# Side-chain replacements in a minibinder against dihydroneopterin aldolase

A surface that mixes exposed nonpolar side chains with charged residues and backbone polar groups poses a double problem: a binder must exclude water from the former while compensating the latter for any water it displaces. The site examined here, on dihydroneopterin aldolase from Hydrogenophilaceae, was such a surface.

Target sequence: MYEVFIDEMEVVVPVGLCPHERLAPQRLLVSVRARGALPIRPHDLSACIDYSLAVDRVSAWQSAPHVDLLETLATELVDHLFRHDPKIDWVEVTLAKPDFYPNARAVGVRIAHSRDSYAARTAL

Starting 66-residue minibinder: SNIPPENLPLALEFVEEHRRLMRELRRALNRDFARAIEVNKEIQRVLDDFVRDTPGSYDDMAELLQ

All structures and binding changes were computed rather than measured, each outcome reflecting how a predictive model rated the interface.

Initially, binder helix 1 lay against target V12, L23, P25 and Q62, helix 2 spanned the target's strands and adjoining loop, and helix 3 met target P19, H20 and L23. Each mutant was made from, and compared with, the best design so far, termed the reference. All replacements were in the binder.

## L47->N/A62->I

The main finding for L47->N/A62->I was that it strengthened the predicted interaction. On helix 2, L47 had rested against target H20 and L23; asparagine kept the L23 contact and hydrogen-bonded to its backbone. On helix 3, A62 had only grazed target L23, whereas isoleucine covered P19, R22 and L23. Either the polar bond or the added burial could have been responsible, and both replacements were carried forward.

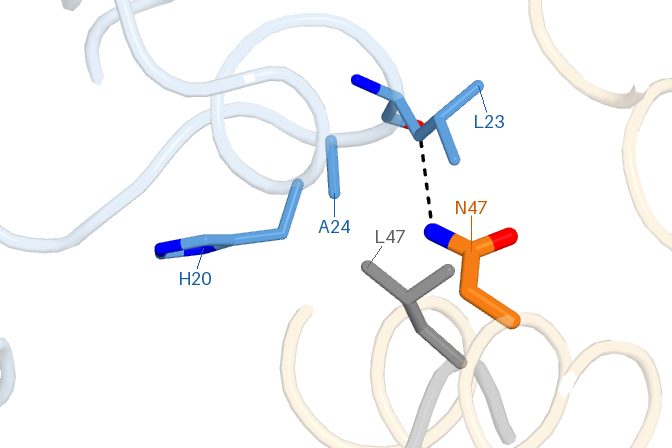
L47->N, with the old side chain in gray, the new one in orange and target H20, L23 and A24 in blue. In every panel, a dashed line is a polar contact in that particular model; some don't hold up in repeat predictions, and the text doesn't count them.

## Q44->H

Here Q44->H raised predicted binding. Histidine preserved the hydrogen bond from helix 2 to the backbone of target P25 and added contact with A24. Its ring plausibly suited this loop by combining a donor with a flat packing surface. The mutant became the reference.

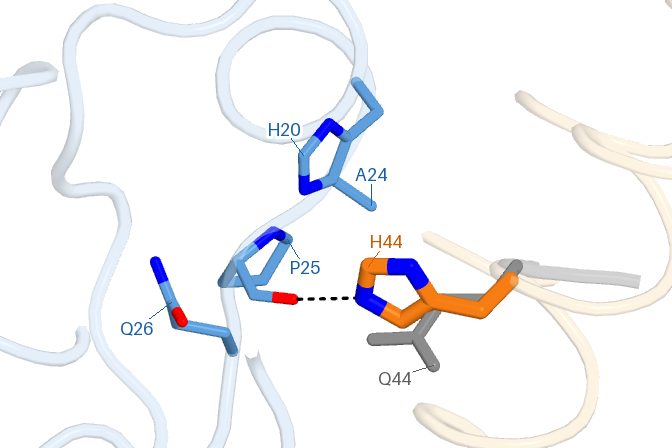
Q44->H beside target H20, A24, P25 and Q26.

## F33->D/L65->F

F33->D/L65->F yielded a binder expected to grip the target less firmly than the reference. On helix 2, F33 had covered target E10, V11 and V12, while aspartate found no lasting partner. On helix 3, F65 pressed closer to target L23, but binder M61 lost that contact. A carboxylate near target E10 or crowding around L23 may have been the cause, and neither replacement was kept.

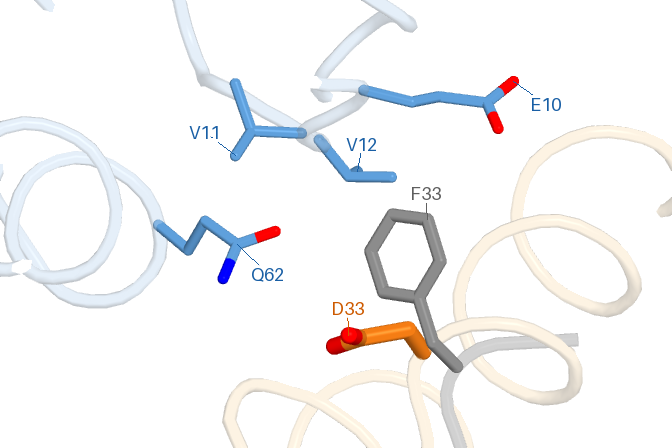
F33->D beside target E10, V11, V12 and Q62.

## N30->K/F33->I

The effect of N30->K/F33->I was to strengthen the modelled interaction. Binder position 30, on helix 1, made no persistent target contact before or after, and I33 only brushed the strand residues that phenylalanine had covered, along with target Q62. The contacts did not explain the gain. Both replacements entered the reference.

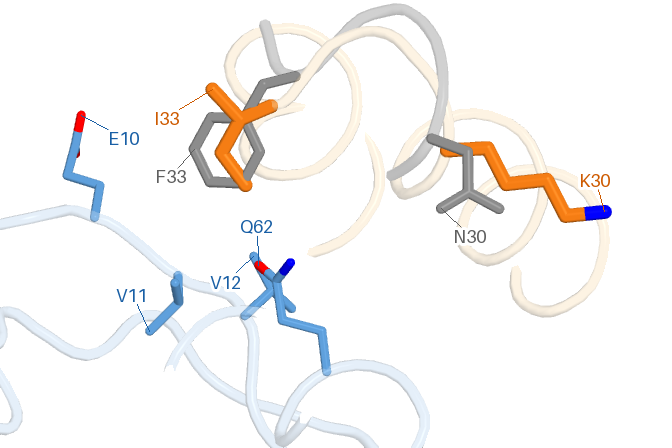
N30->K/F33->I with target E10, V11, V12 and Q62.

## I33->S

Here I33->S raised computed binding and was retained. Serine gave up even the glancing contacts of isoleucine, while binder H18 gained packing against target L23. A small, neutral polar group may have suited a largely exposed position, where direct contact appeared dispensable.

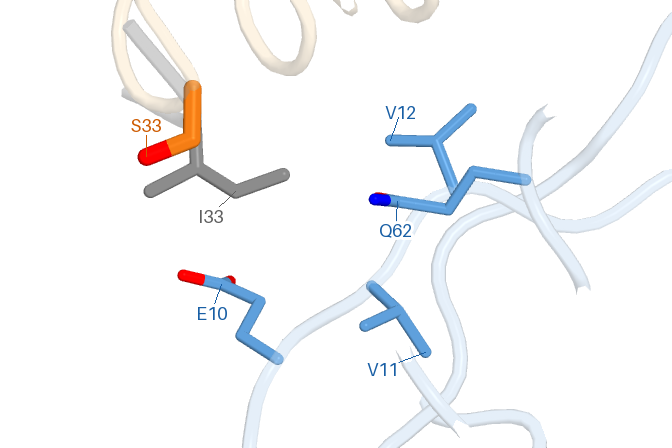
I33->S with target E10, V11, V12 and Q62.

## I62->A

I62->A yielded a binder predicted to hold the target far less firmly. Isoleucine had lain against target P19 and L23, whereas alanine scarcely reached L23, and binder H18, Y58 and D59 each lost packing on this patch. This reversion isolated the value of I62, whose nonpolar bulk probably seated helix 3, and isoleucine stayed.

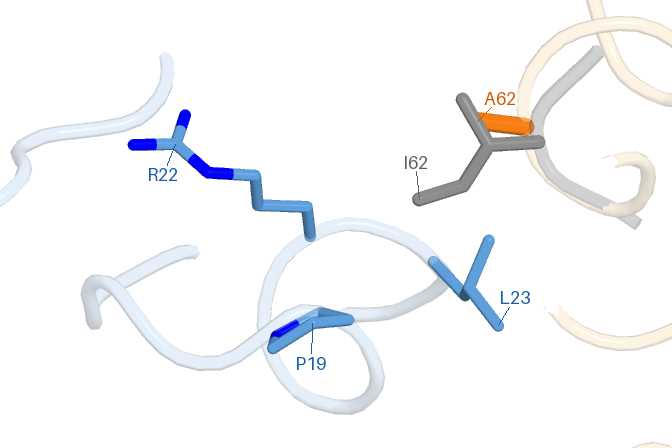
I62->A beside target P19, R22 and L23.

## N40->Q/L65->A

The main result for N40->Q/L65->A was a greatly weakened predicted interaction. In the reference, N40 on helix 2 touched target V12 and hydrogen-bonded to the P25 backbone, while binder L65 only skimmed target L23. The mutant could not be placed reliably and was discarded. Glutamine's extra methylene may have misaligned the amide, although a contribution from A65 could not be excluded.

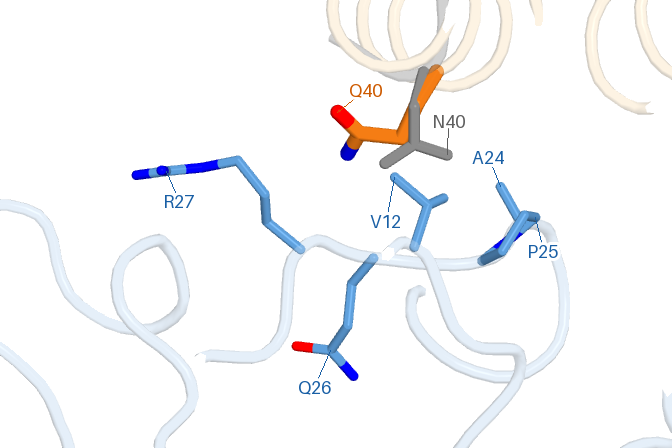
N40->Q with target V12, A24, P25, Q26 and R27.

## L25->Y/L29->Q

Here L25->Y/L29->Q kept predicted binding roughly steady. On helix 1, tyrosine covered target V12 and P25 as leucine had, and Q29 exchanged packing against target Q62 for a hydrogen bond to its backbone. Binder H18 lost its bond to target L23, so gains and losses may have cancelled. The reference was unchanged.

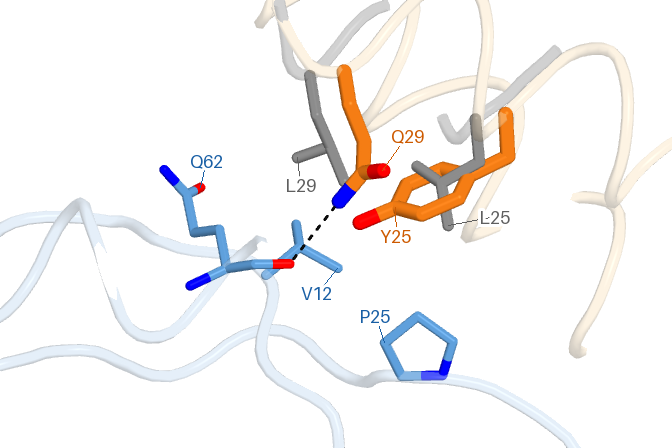
L25->Y/L29->Q beside target V12, P25 and Q62.

## N40->A

N40->A produced a binder with a far weaker modelled grip, and it was not kept. Alanine still touched target V12 but could not hydrogen-bond to the P25 backbone, and binder K41 came close to the similarly charged target R27. The amide therefore appeared to be an anchor for which nonpolar contact alone was no substitute.

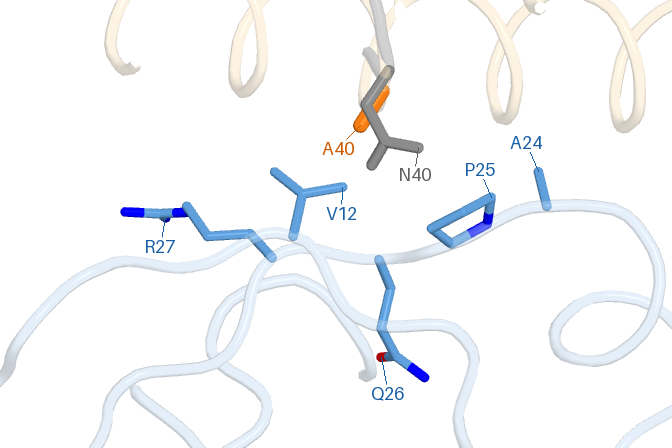
N40->A with target V12, A24, P25, Q26 and R27.

## L25->Q/L65->E

The consequence of L25->Q/L65->E was a much weaker computed interaction, with no dependable bound arrangement. Binder L25 had covered target V12 and P25, and binder L65 had lain at the edge of target L23. Polar groups were probably costly to dehydrate beside these nonpolar residues, but the two effects were not separated. Both leucines stayed.

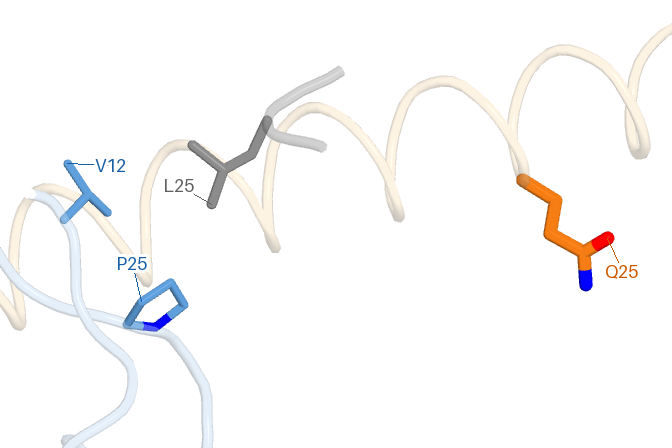
L25->Q, laid onto the reference pose, with target V12 and P25.

## L25->I/I62->K

Here L25->I/I62->K sharply lowered predicted binding and was rejected. Binder I25 only grazed target V12 and P25, while K62 left target P19 and hardly met L23. Branching nearer the backbone may have cost reach at the first position, and a flexible, charged chain probably made a poor nonpolar cover at the second.

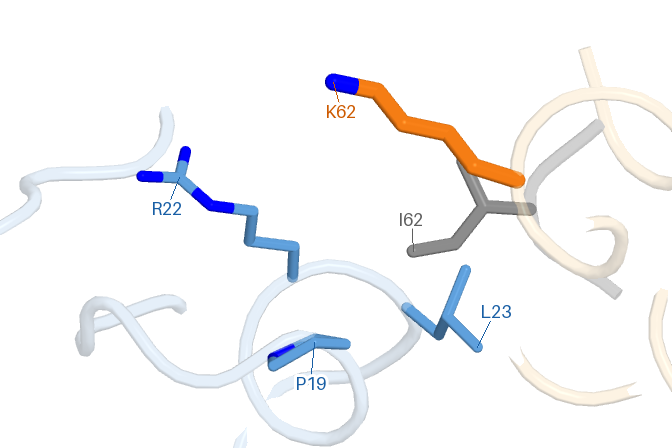
I62->K beside target P19, R22 and L23.

## M61->L/I62->G

M61->L/I62->G yielded a binder expected to grip far less firmly than the reference, which was retained. On helix 3, leucine maintained methionine's contact with target L23, but glycine lost nearly all of isoleucine's packing. The resemblance to I62->A pointed to glycine, which also tends to destabilize helices, although L61 was not tested alone.

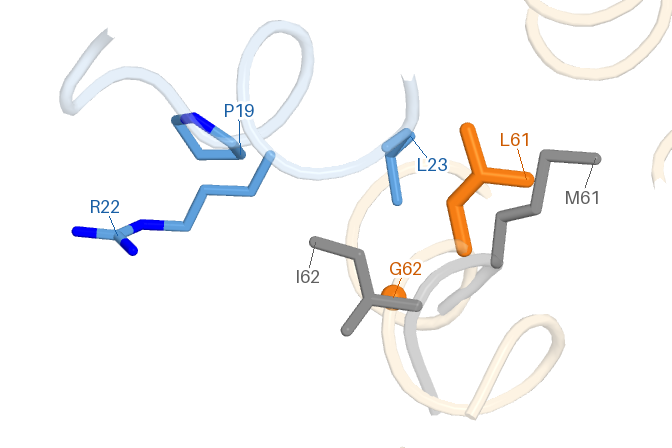
M61->L/I62->G beside target P19, R22 and L23.

## N40->D/D59->L

The central observation for N40->D/D59->L was a severely weakened predicted interaction. No reliable complex emerged, and the pair was dropped. Unlike asparagine, aspartate cannot ordinarily donate a hydrogen bond to the carbonyl of target P25, which offered a likely explanation. However, D59 on helix 3 had touched target P19, and its replacement may also have mattered.

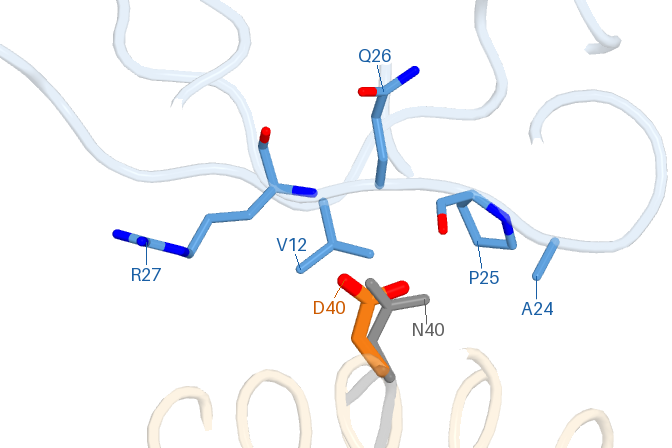
N40->D, laid onto the reference pose, with target V12, A24, P25, Q26 and R27.

## L29->F/Y58->R

Here L29->F/Y58->R greatly lowered modelled binding, leaving the binder's placement uncertain. Binder L29 had rested on target Q62, and Y58 on helix 3 had spanned target P19, H20 and L23. Exchanging that broad ring for a cation could have undone the packing, as could added bulk on helix 1. Neither replacement was adopted.

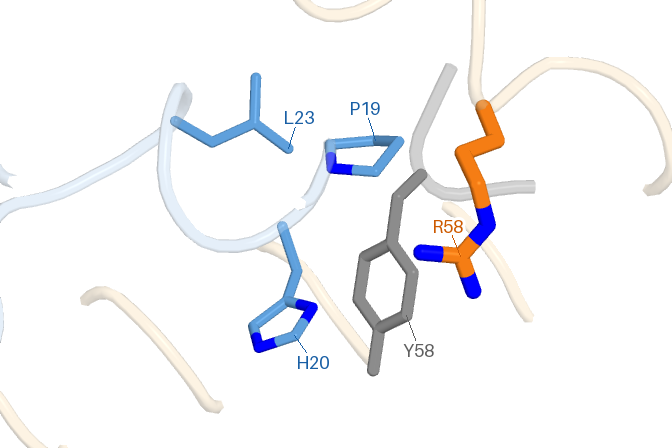
Y58->R with target P19, H20 and L23.

## H18->F

H18->F gave a binder predicted to hold far less firmly, with no trustworthy bound geometry. On helix 1, H18 had both touched target L23 and hydrogen-bonded to its backbone. Phenylalanine offered a larger ring without nitrogen, suggesting that histidine's polarity or compact fit mattered more than aromaticity. H18 remained.

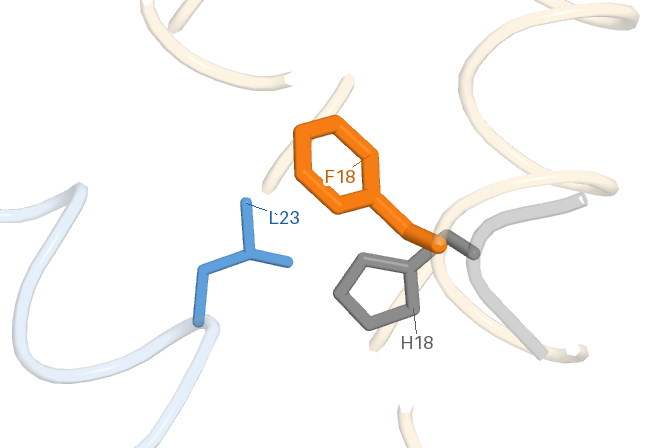
H18->F with target L23.

## M61->F/I62->P

The outcome of M61->F/I62->P was a far weaker computed interaction, and the mutant was set aside. F61 still lay against target L23, but P62 barely reached it and no longer covered target P19. Proline, lacking a backbone NH, may also have distorted helix 3, consistent with the packing lost by binder Y58 and D59.

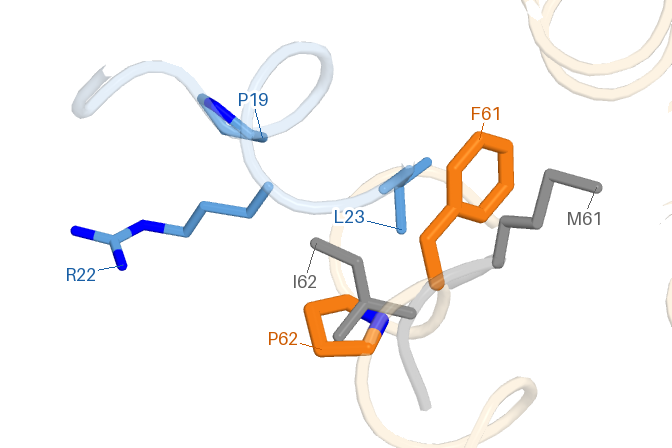
M61->F/I62->P beside target P19, R22 and L23.

## L29->Q/M61->I

Here L29->Q/M61->I lowered predicted binding steeply and was not carried forward. Q29 traded contact with target Q62 for a hydrogen bond to the V12 backbone. I61 still met target L23, although binder H18 lost its packing there. Because Q29 had been tolerated alongside Y25, the β-branched I61 was a plausible cause, but glutamine's different partner left this unresolved.

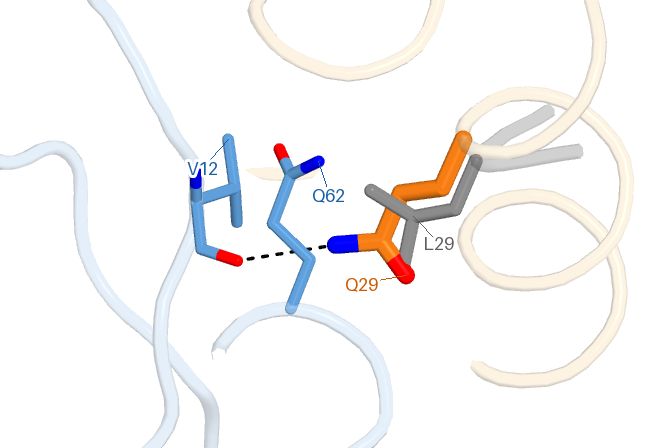
L29->Q beside target V12 and Q62.

## N47->M

N47->M yielded a binder expected to grip less firmly, so asparagine was kept. Both side chains touched target L23, but with methionine, binder H18 and Y58 lost packing against that residue and binder H44 lost target A24. The longer chain may have displaced its neighbours, a cost apparently not repaid by new hydrogen bonds from Y58 to target H20.

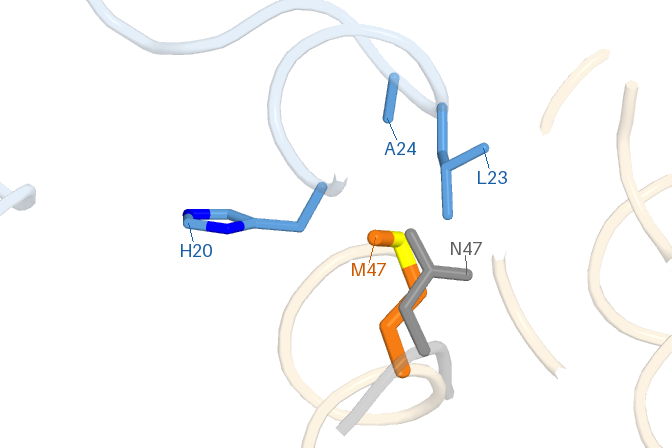
N47->M beside target H20, L23 and A24.

## What the predictions favored

The best design was the I33->S mutant, which differed from the start by N30->K/F33->S/Q44->H/L47->N/A62->I. Its predicted binding was far stronger than that of the starting design, and its interface was modelled with confidence.

Final sequence: SNIPPENLPLALEFVEEHRRLMRELRRALKRDSARAIEVNKEIHRVNDDFVRDTPGSYDDMIELLQ

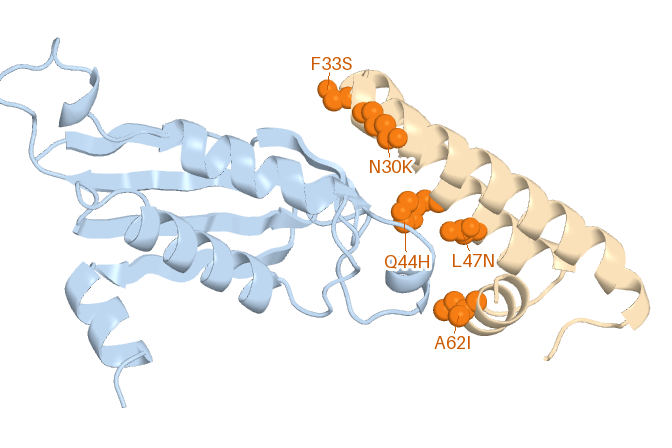
The final complex, with the target in pale blue, the binder in pale orange and side chains differing from the start as orange spheres.

The predictions favored a binder that hydrogen-bonded to the target's exposed backbone and covered the nonpolar side chains around it. Binder H18 bonded to target L23, and binder N40 and H44 to target P25. Around these anchors, binder M22 and L25 covered target P25, with L25 also reaching target V12. Aromatic Y58 and bulky, aliphatic I62 of the binder enclosed target P19 and L23, supported at L23 by binder M61 and compact N47. Binder position 33 fared best with a small, neutral serine.

The clearest changes to avoid in the binder were removing the hydrogen-bonding groups at 18 or 40, shrinking I62, and placing methionine at 47. Paired replacements also argued, less conclusively, against glutamine or aspartate at 40, glutamine or isoleucine at 25, charge at 33, 58 or 62, and glycine or proline within helix 3.